Side-chain mutations in a nanobody against cytochrome b-c1 complex subunit 6 from Onchocercidae

A tyrosine exposed among aliphatic side chains marked the binding site studied here: its ring could take nonpolar contact and its hydroxyl a hydrogen bond. It belongs to cytochrome b-c1 complex subunit 6 from Onchocercidae, the target, part of a respiratory complex of mitochondria. Both the complexes and the verdicts on binding were computed, the latter from scores of the modelled interfaces; nothing was measured.

Target sequence: MMGDNDEVETQPLTVDEEEVMDSLIKFREECIAHTGKWKKLLDECTERVNSKAKTKESCHYEMVDYIQALDHCAMPKAFAALK

Starting nanobody sequence: QVQLQESGGGLVQAGGSLRLSCAASGSIFSILTIGWYRQAPGKEREFVAGIFLGVTTYYADSVKGRFTISRDNAKNTVYLQMNSLKPEDTAVYYCAVWNYLNYNGNFFNPDSMDYWGQGTQVTVSS

Predicted complex (target, then binder):
Amino acid sequence: MMGDNDEVETQPLTVDEEEVMDSLIKFREECIAHTGKWKKLLDECTERVNSKAKTKESCHYEMVDYIQALDHCAMPKAFAALK
Amino acid sequence: QVQLQESGGGLVQAGGSLRLSCAASGSIFSILTIGWYRQAPGKEREFVAGIFLGVTTYYADSVKGRFTISRDNAKNTVYLQMNSLKPEDTAVYYCAVWNYLNYNGNFFNPDSMDYWGQGTQVTVSS
């Protein structure tokens, strides 16, 4: 038996956590090209922070913006592929 | 909790190569944000390389062009390929997962890491 109820969308027992992670990573890789503006800002901040011996500066907001842009593209694709 | 186990260290001549492995268990998300750090005797741990969100990589300036971080999701493992090794690369190498509960945007800072492995020794002879 297939084992799962094909109408239960809130219970994707046929999709394990590893498959979800593989799908998300795949689409993140595809979506990097759409994040160039945010990636550039993050990289500039990261270089600045790394150029200092000591700093309390954080690239938190740049990182959040990059994550939001990347997953705005990647998340819909990843979940659609898991159906 | 996440458990991390480093392997692949050893003794190598300058100019040589090693590949370190960091096997993670306890959470499949751990390989999404893993960093490699190193600590030479008498020094603080310093950032070497990291992978963020499973796709974005960063490197310390001292290792850019010589070290490459990569992942293998099927094995829940992150690798650090170390080429053109120098005596100053001698250290205990640790892998770590960033502190996702207290994310501060600076995953290069060792205090941002939530879980650490036990370390693997790399010794580069001149």

Residues are numbered sequentially along each chain. The tyrosine is target Tyr66. In the starting model, binder Thr56 in CDR2 hydrogen-bonded to it, while Leu53 and Phe52 covered neighbouring Ile67. CDR1 lay near target Met21 and Ile25, and CDR3 reached Thr46, His60 and Met63. Each variant below was built on the running best, which at first was the starting design.

1. The first variant was Ile28Phe+Leu53Arg. Binder Ile28, in CDR1, had rested on target Glu17, Glu18 and Met21. Leu53, in CDR2, had touched Arg28, Tyr66 and Ile67, and its backbone had hydrogen-bonded to Arg28. Set against the running best, the variant was predicted to be a weaker binder of the target, and the starting design was retained. The model was too uncertain for new contacts to be read. Placing a second positive charge beside target Arg28 may have contributed through repulsion.

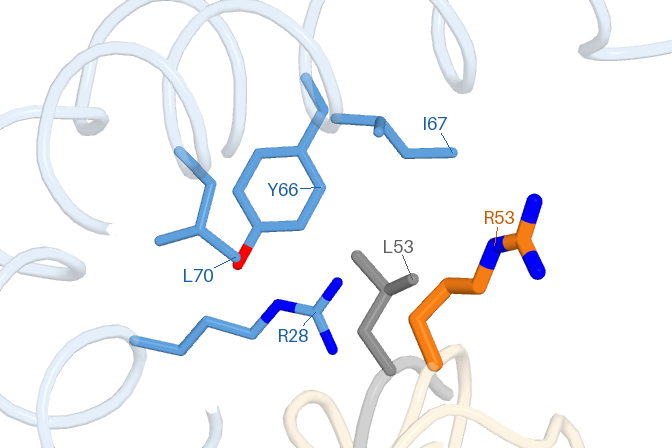
Close-up of Leu53Arg laid onto the earlier design's pose, with the old side chain in gray, the new one in orange and target residues Arg28, Tyr66, Ile67 and Leu70 in blue. These views use one predicted model apiece and draw its polar contacts as dashes; the text counts only contacts that most of the models share.

2. Tyr58Phe+Gly105Tyr+Phe108Tyr changed one CDR2 and two CDR3 positions. Tyr58 had lain against target Leu42 and Thr46, and Phe108 against Thr46; Gly105 had only grazed Ser58 and His60. Binding after these mutations was predicted to be weaker, and the variant was set aside. No reliable arrangement of the new side chains emerged, and with three mutations made together the loss could not be assigned to any one of them.

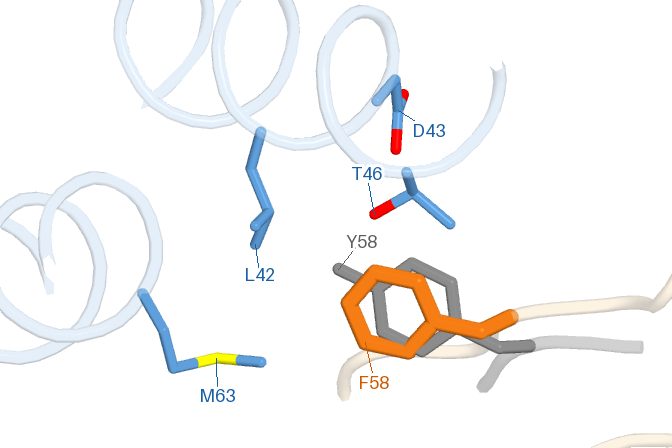
Close-up of Tyr58Phe, with target residues Leu42, Asp43, Thr46 and Met63.

3. Leu32Arg+Phe108Pro altered CDR1 and CDR3. Leu32 had sat on target Met21 and Ile25, and Phe108 on Thr46. The variant was modelled as likely to bind the target less avidly than the running best, which stayed in place. The predicted pose was again too doubtful to supply contacts. An arginine is poorly matched to the nonpolar Met21 and Ile25, and this may be part of the explanation, although the change at Phe108 was not tested separately.

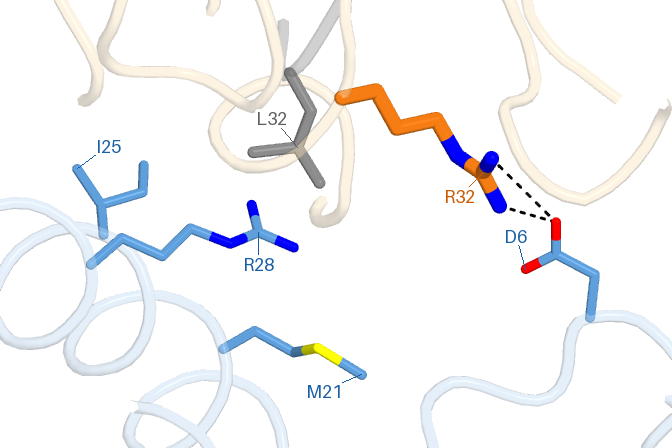
Close-up of Leu32Arg, with target residues Asp6, Met21, Ile25 and Arg28.

4. Gly54Met+Phe107Val followed. Gly54, in CDR2, had made only slight contact with target Ile25, whereas Phe107, in CDR3, had lain on Met63. Set against the running best, this variant was a weaker binder of the target by prediction, and neither mutation was kept. Its contacts could not be read with confidence. Methionine is far bulkier than glycine and may have crowded the CDR2 contact, but the pair leaves the two effects unseparated.

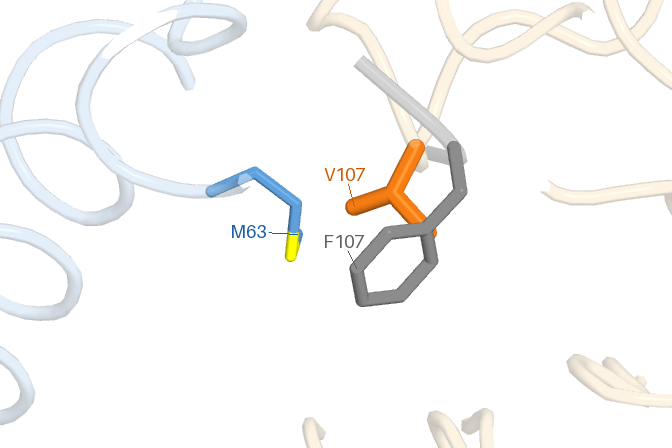
Close-up of Phe107Val laid onto the earlier design's pose, with target residue Met63.

5. Val55Ala+Tyr58Asn modified two CDR2 positions. Val55 had nestled among target Ile25, Arg28, Glu29 and Ile32, and Tyr58 had covered Leu42 and Thr46. Binding after the double mutation was predicted to be weaker, so the starting design remained the running best. No dependable pose was obtained. Both replacements offered less nonpolar surface than the residues they replaced, which plausibly reduced cover over this helical face.

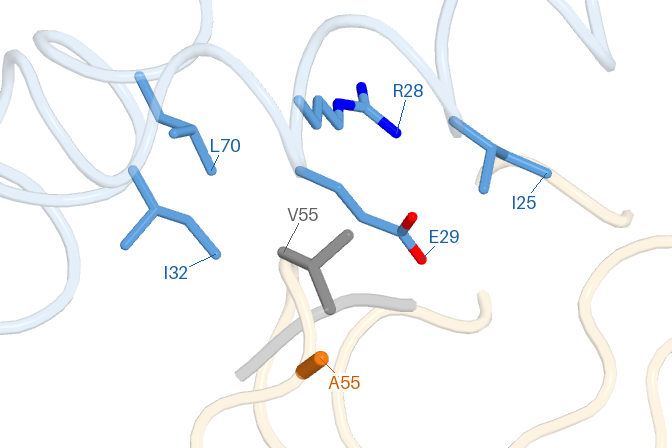
Close-up of Val55Ala, with target residues Ile25, Arg28, Glu29, Ile32 and Leu70.

6. Tyr103Phe+Gly105Val was confined to CDR3. Tyr103 had rested on target His60, and Gly105 had brushed Ser58 and His60. The variant was predicted to bind the target about as well as the running best and was not carried forward. Phe103 now lay against Ile67 and its backbone hydrogen-bonded to His60, while Val105 made a marginal contact with Met63. The tyrosine hydroxyl had no recorded hydrogen bond to the target, which may be why its removal cost little.

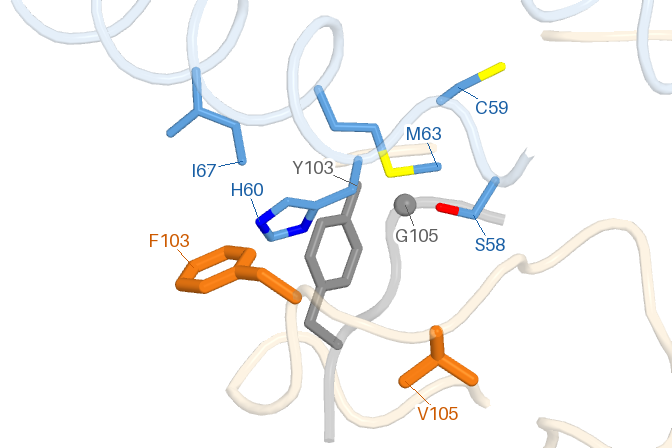
Close-up of Tyr103Phe and Gly105Val, with target residues Ser58, Cys59, His60, Met63 and Ile67.

7. Asn99Ser+Gly105Lys also fell within CDR3. Asn99 had no lasting contact with the target, and Gly105 had only the slight ones to Ser58 and His60. Set against the running best, the variant was predicted to be a stronger binder of the target, and it became the new running best. Ser99 still made no steady contact, and Lys105 merely skimmed Ser58 and Met63. The gains lay elsewhere: Tyr58 now touched Asp43, and the side chain of Asn106 hydrogen-bonded to the backbone of Glu57 and Cys59. These additional polar links may account for the improvement, but the contacts do not show which mutation brought them about.

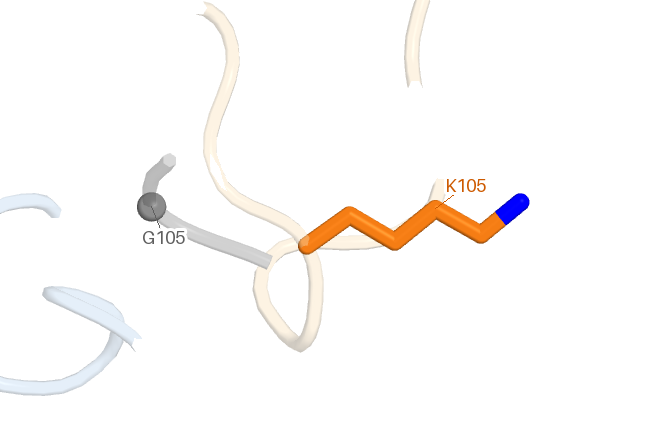
Close-up of Gly105Lys, with the old binder laid onto the new pose and no target residue near enough to be drawn.

8. Phe29Ser+Leu53Val+Ser112Asp spanned all three loops. Phe29 had lain on target Val20 and Met21. Leu53 had covered Tyr66 and Ile67, with its backbone hydrogen-bonded to Arg28. Ser112 had no steady contact. Binding after the triple mutation was predicted to be far stronger, and all three changes were carried forward. Val53 kept the backbone bond to Arg28 and the contact with Ile67, and Thr56 now also lay against Tyr66. Ser29 barely reached Met21, Asp112 touched nothing steadily, and contacts from Ser27 and Ile28 to Glu17 and from Ile28 to Met21 disappeared. The contacts alone do not explain so large a gain.

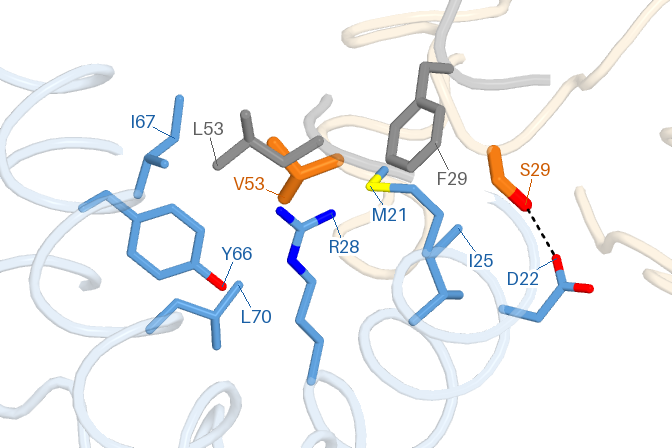
Close-up of Leu53Val and Phe29Ser, with target residues Met21, Asp22, Ile25, Arg28, Tyr66, Ile67 and Leu70.

9. Val55Ser+Thr56Asn+Phe107Leu came next. Val55 had contacted target Arg28, Glu29 and Ile32. Thr56 had both hydrogen-bonded to Tyr66 and lain against it, and Phe107 had covered Thr46 and Met63. The variant was judged likely to bind the target far less avidly than the running best, which was kept. The new side chains could not be placed with confidence. Serine is smaller and more polar than valine, so poorer cover of Ile32 is one possible factor among the three mutations.

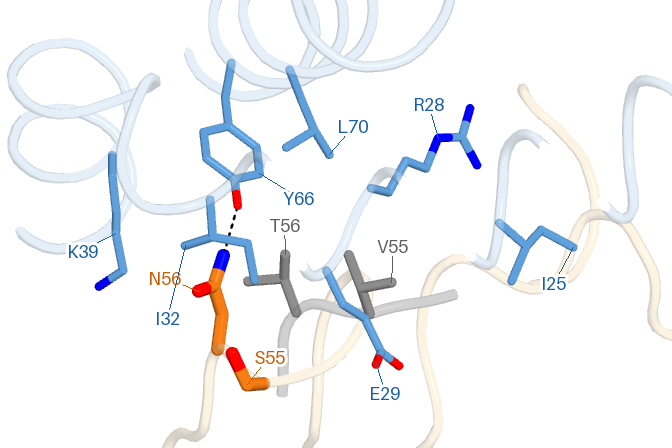
Close-up of Thr56Asn and Val55Ser, with target residues Ile25, Arg28, Glu29, Ile32, Lys39, Tyr66 and Leu70.

10. Thr57Ile+Phe107Pro paired a CDR2 position that had no steady target contact with Phe107, which had lain on target Thr46 and Met63. Set against the running best, the variant was a weaker binder of the target by prediction, and it was dropped. Ile57 still made no steady contact. Pro107 held on to Met63 but lost Thr46, and this reduced cover may have contributed to the result.

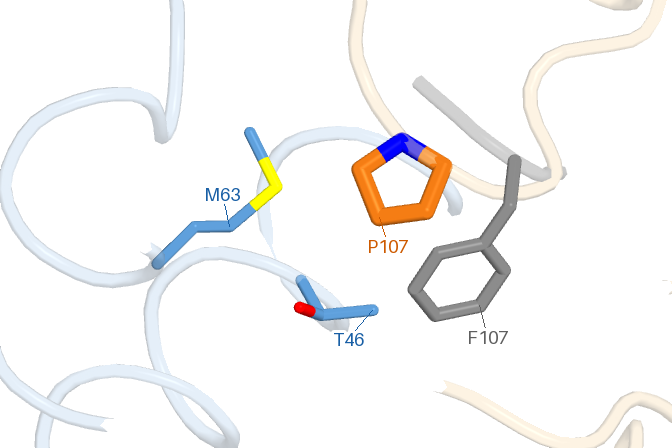
Close-up of Phe107Pro, with target residues Thr46 and Met63.

11. Phe52Leu+Tyr58Ser+Tyr103Lys removed three aromatic rings. Phe52 had covered target Leu42, Met63, Tyr66 and Ile67. Tyr58 had touched Leu42, Asp43 and Thr46 and hydrogen-bonded to Asp43, and Tyr103 had rested on His60. Binding after these mutations was predicted to be far weaker, and none was retained. Leu52 kept only Met63 and Tyr66, and Ser58 had no steady contact. Lys103 remained on His60 and gained a backbone hydrogen bond to Ser58, while Val53 gained contact with Arg28. Asn106 lost its bond to the Glu57 backbone. The loss of aromatic surface probably outweighed the gains.

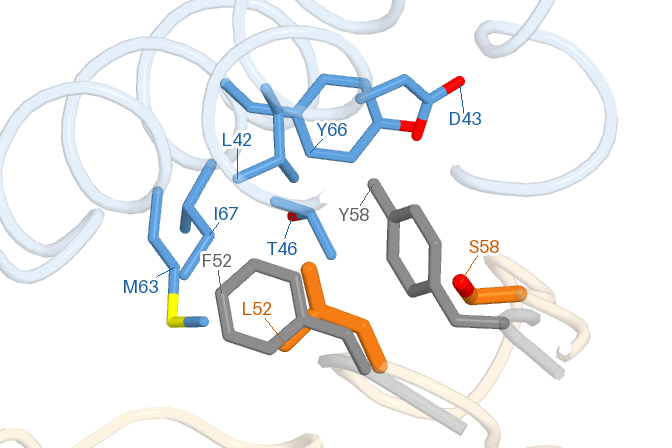
Close-up of Phe52Leu and Tyr58Ser, with target residues Leu42, Asp43, Thr46, Met63, Tyr66 and Ile67.

12. Ile28Thr+Thr57Ile changed two residues, in CDR1 and CDR2, that had no steady contact with the target. The variant was predicted to bind the target about as well as the running best, which was left unchanged. Neither new side chain gained a steady contact, though Tyr103 now touched target Tyr61. Both positions lay away from the target's surface, which is probably why exchanging their polarity mattered little.

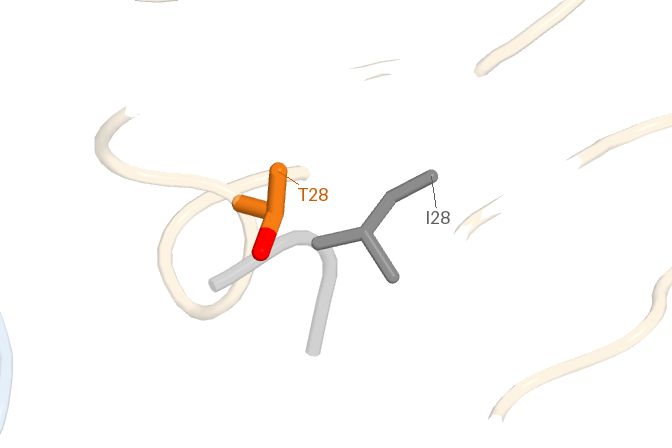
Close-up of Ile28Thr, with no target residue near enough to be drawn.

13. Asn104Val+Phe107Pro returned to CDR3. Asn104 had only grazed target Ser58, and Phe107 had covered Thr46 and Met63. Set against the running best, the variant was predicted to be a stronger binder of the target, and both mutations were carried forward. The pose shifted. Val104 lay on Met63 and its backbone hydrogen-bonded to His60; Pro107 kept both Thr46 and Met63. The backbone of Lys105 gained hydrogen bonds to Ser58, Cys59 and His60, whereas Trp98 lost Met63 and Asn106 lost its packing on Ser58. Nonpolar valine suits Met63 better than asparagine does, a likely but unisolated contribution.

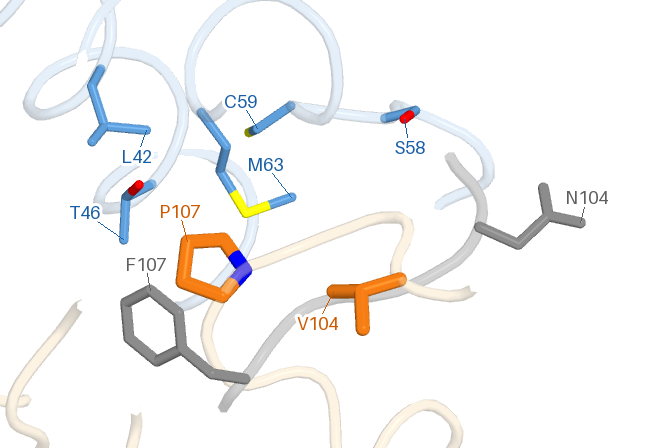
Close-up of Phe107Pro and Asn104Val, with target residues Leu42, Thr46, Ser58, Cys59 and Met63.

14. Leu32Val+Val55Ile+Phe108His touched each loop once. Leu32 had lain on target Ile25, Val55 on Arg28, Glu29 and Ile32, and Phe108 on Thr46. Binding after the triple mutation was predicted to be far weaker, and the running best stood. No trustworthy pose was available. Two of the three replacements remained nonpolar, so side-chain size may matter here as well as polarity, but the mutations were not separated.

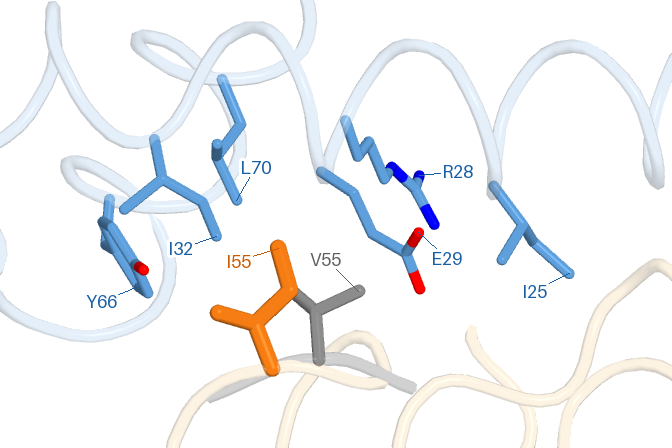
Close-up of Val55Ile, with target residues Ile25, Arg28, Glu29, Ile32, Tyr66 and Leu70.

15. Ser29Thr+Gly54Leu combined CDR1 and CDR2. In the shifted pose, Ser29 had lightly met target Gln11, Pro12 and Leu13, and Gly54 had just reached Ile25. The variant was modelled as likely to bind the target far less avidly than the running best, and it was rejected. The pose moved again: Thr29 lost its steady contacts, while Leu54 and Val55 both came to lie on Ile25. Added nonpolar contact therefore did not bring stronger predicted binding; the bulk of leucine in place of glycine may have forced the shift.

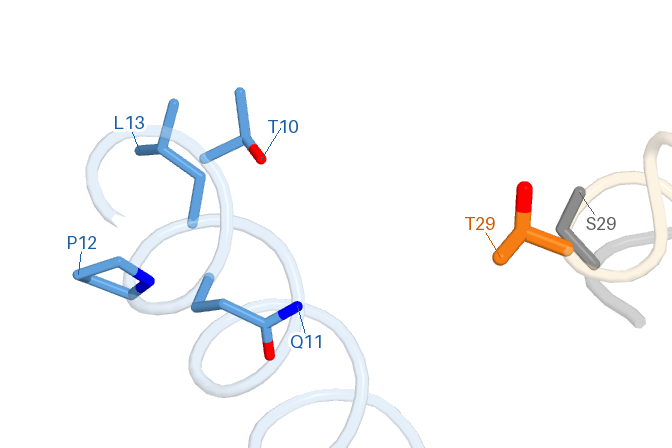
Close-up of Ser29Thr, with target residues Thr10, Gln11, Pro12 and Leu13.

16. Thr56Phe+Asn106Arg+Pro107Met altered three contacting residues. Thr56 had hydrogen-bonded to target Tyr66 and lain against it. Asn106 had touched Val49 and Cys59, with its side chain bonded to the backbone of Glu57 and Cys59. Pro107 had covered Thr46 and Met63. Set against the running best, the variant was predicted to be a far weaker binder of the target, and none of its mutations was kept. The new contacts could not be resolved. Phenylalanine cannot make the side-chain hydrogen bond that threonine made to Tyr66, which may be one cause among several.

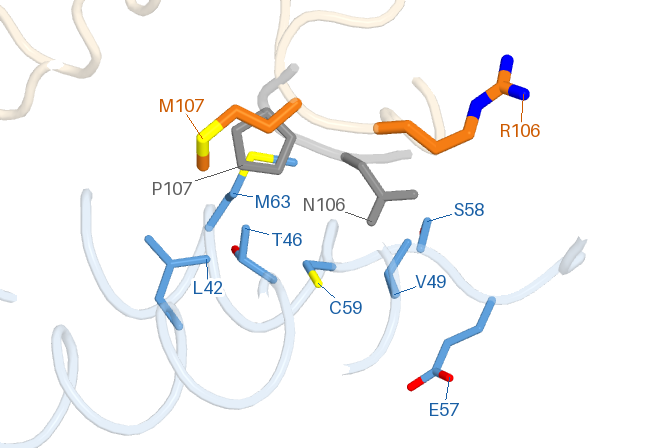
Close-up of Asn106Arg and Pro107Met, with target residues Leu42, Thr46, Val49, Glu57, Ser58, Cys59 and Met63.

The overall best was the variant of paragraph 13, predicted to bind far more strongly than the starting design and modelled with a confident interface. It carried Phe29Ser, Leu53Val, Asn99Ser, Asn104Val, Gly105Lys, Phe107Pro and Ser112Asp.

Final nanobody sequence: QVQLQESGGGLVQAGGSLRLSCAASGSISSILTIGWYRQAPGKEREFVAGIFVGVTTYYADSVKGRFTISRDNAKNTVYLQMNSLKPEDTAVYYCAVWSYLNYVKNPFNPDDMDYWGQGTQVTVSS

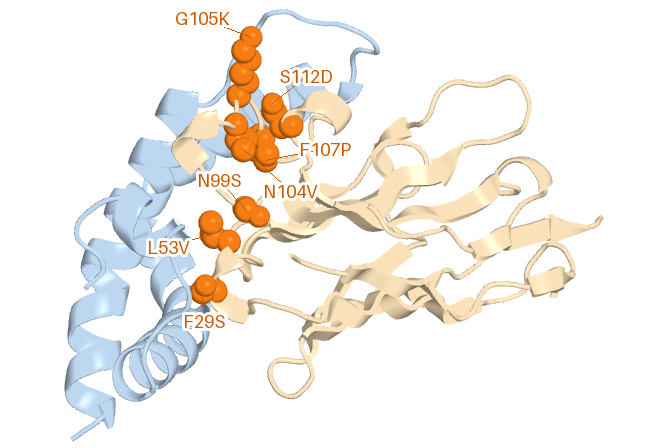
The whole final complex, with the target in pale blue, the binder in pale orange and the side chains that differ from the start shown as orange spheres.

What the predictions favored for this target was a nonpolar CDR2 surface with a few well-placed polar groups. Phe52 covered Leu42, Met63, Tyr66 and Ile67, and Val55 met Arg28, Glu29 and Ile32. Alanine, serine and isoleucine at position 55 all appeared in weaker variants, though always with other mutations. Thr56 served Tyr66 with both a hydrogen bond and contact; Tyr58 combined a ring over Thr46 with a hydrogen bond to Asp43. At position 53, valine appeared in a much stronger variant and arginine, near Arg28, in a weaker one. Gly54 was best left small, since methionine and leucine both accompanied losses.

In CDR1, Leu32 faced Ile25, and neither arginine nor valine was favored there. In CDR3, nonpolar Val104 and Pro107 suited Met63, but proline at 107 accompanied a gain only alongside Val104, so its value seemed to depend on context. Asn106 supplied side-chain hydrogen bonds to the target backbone at Glu57 and Cys59, and Phe108 covered Thr46; every replacement tried at either position came in a weaker variant. Lysine at 105 was favored, yet its recorded hydrogen bonds came from its backbone. Leu101 and Asn102, which met Asn5, Met63 and Ile67, and Asp6 respectively, were never varied.

The predictions therefore advise against positive charge near Arg28 and Ile25, loss of the aromatic rings at 52 and 58, and bulk at position 54. Because nearly every variant combined mutations, these remain expectations to be tested one mutation at a time.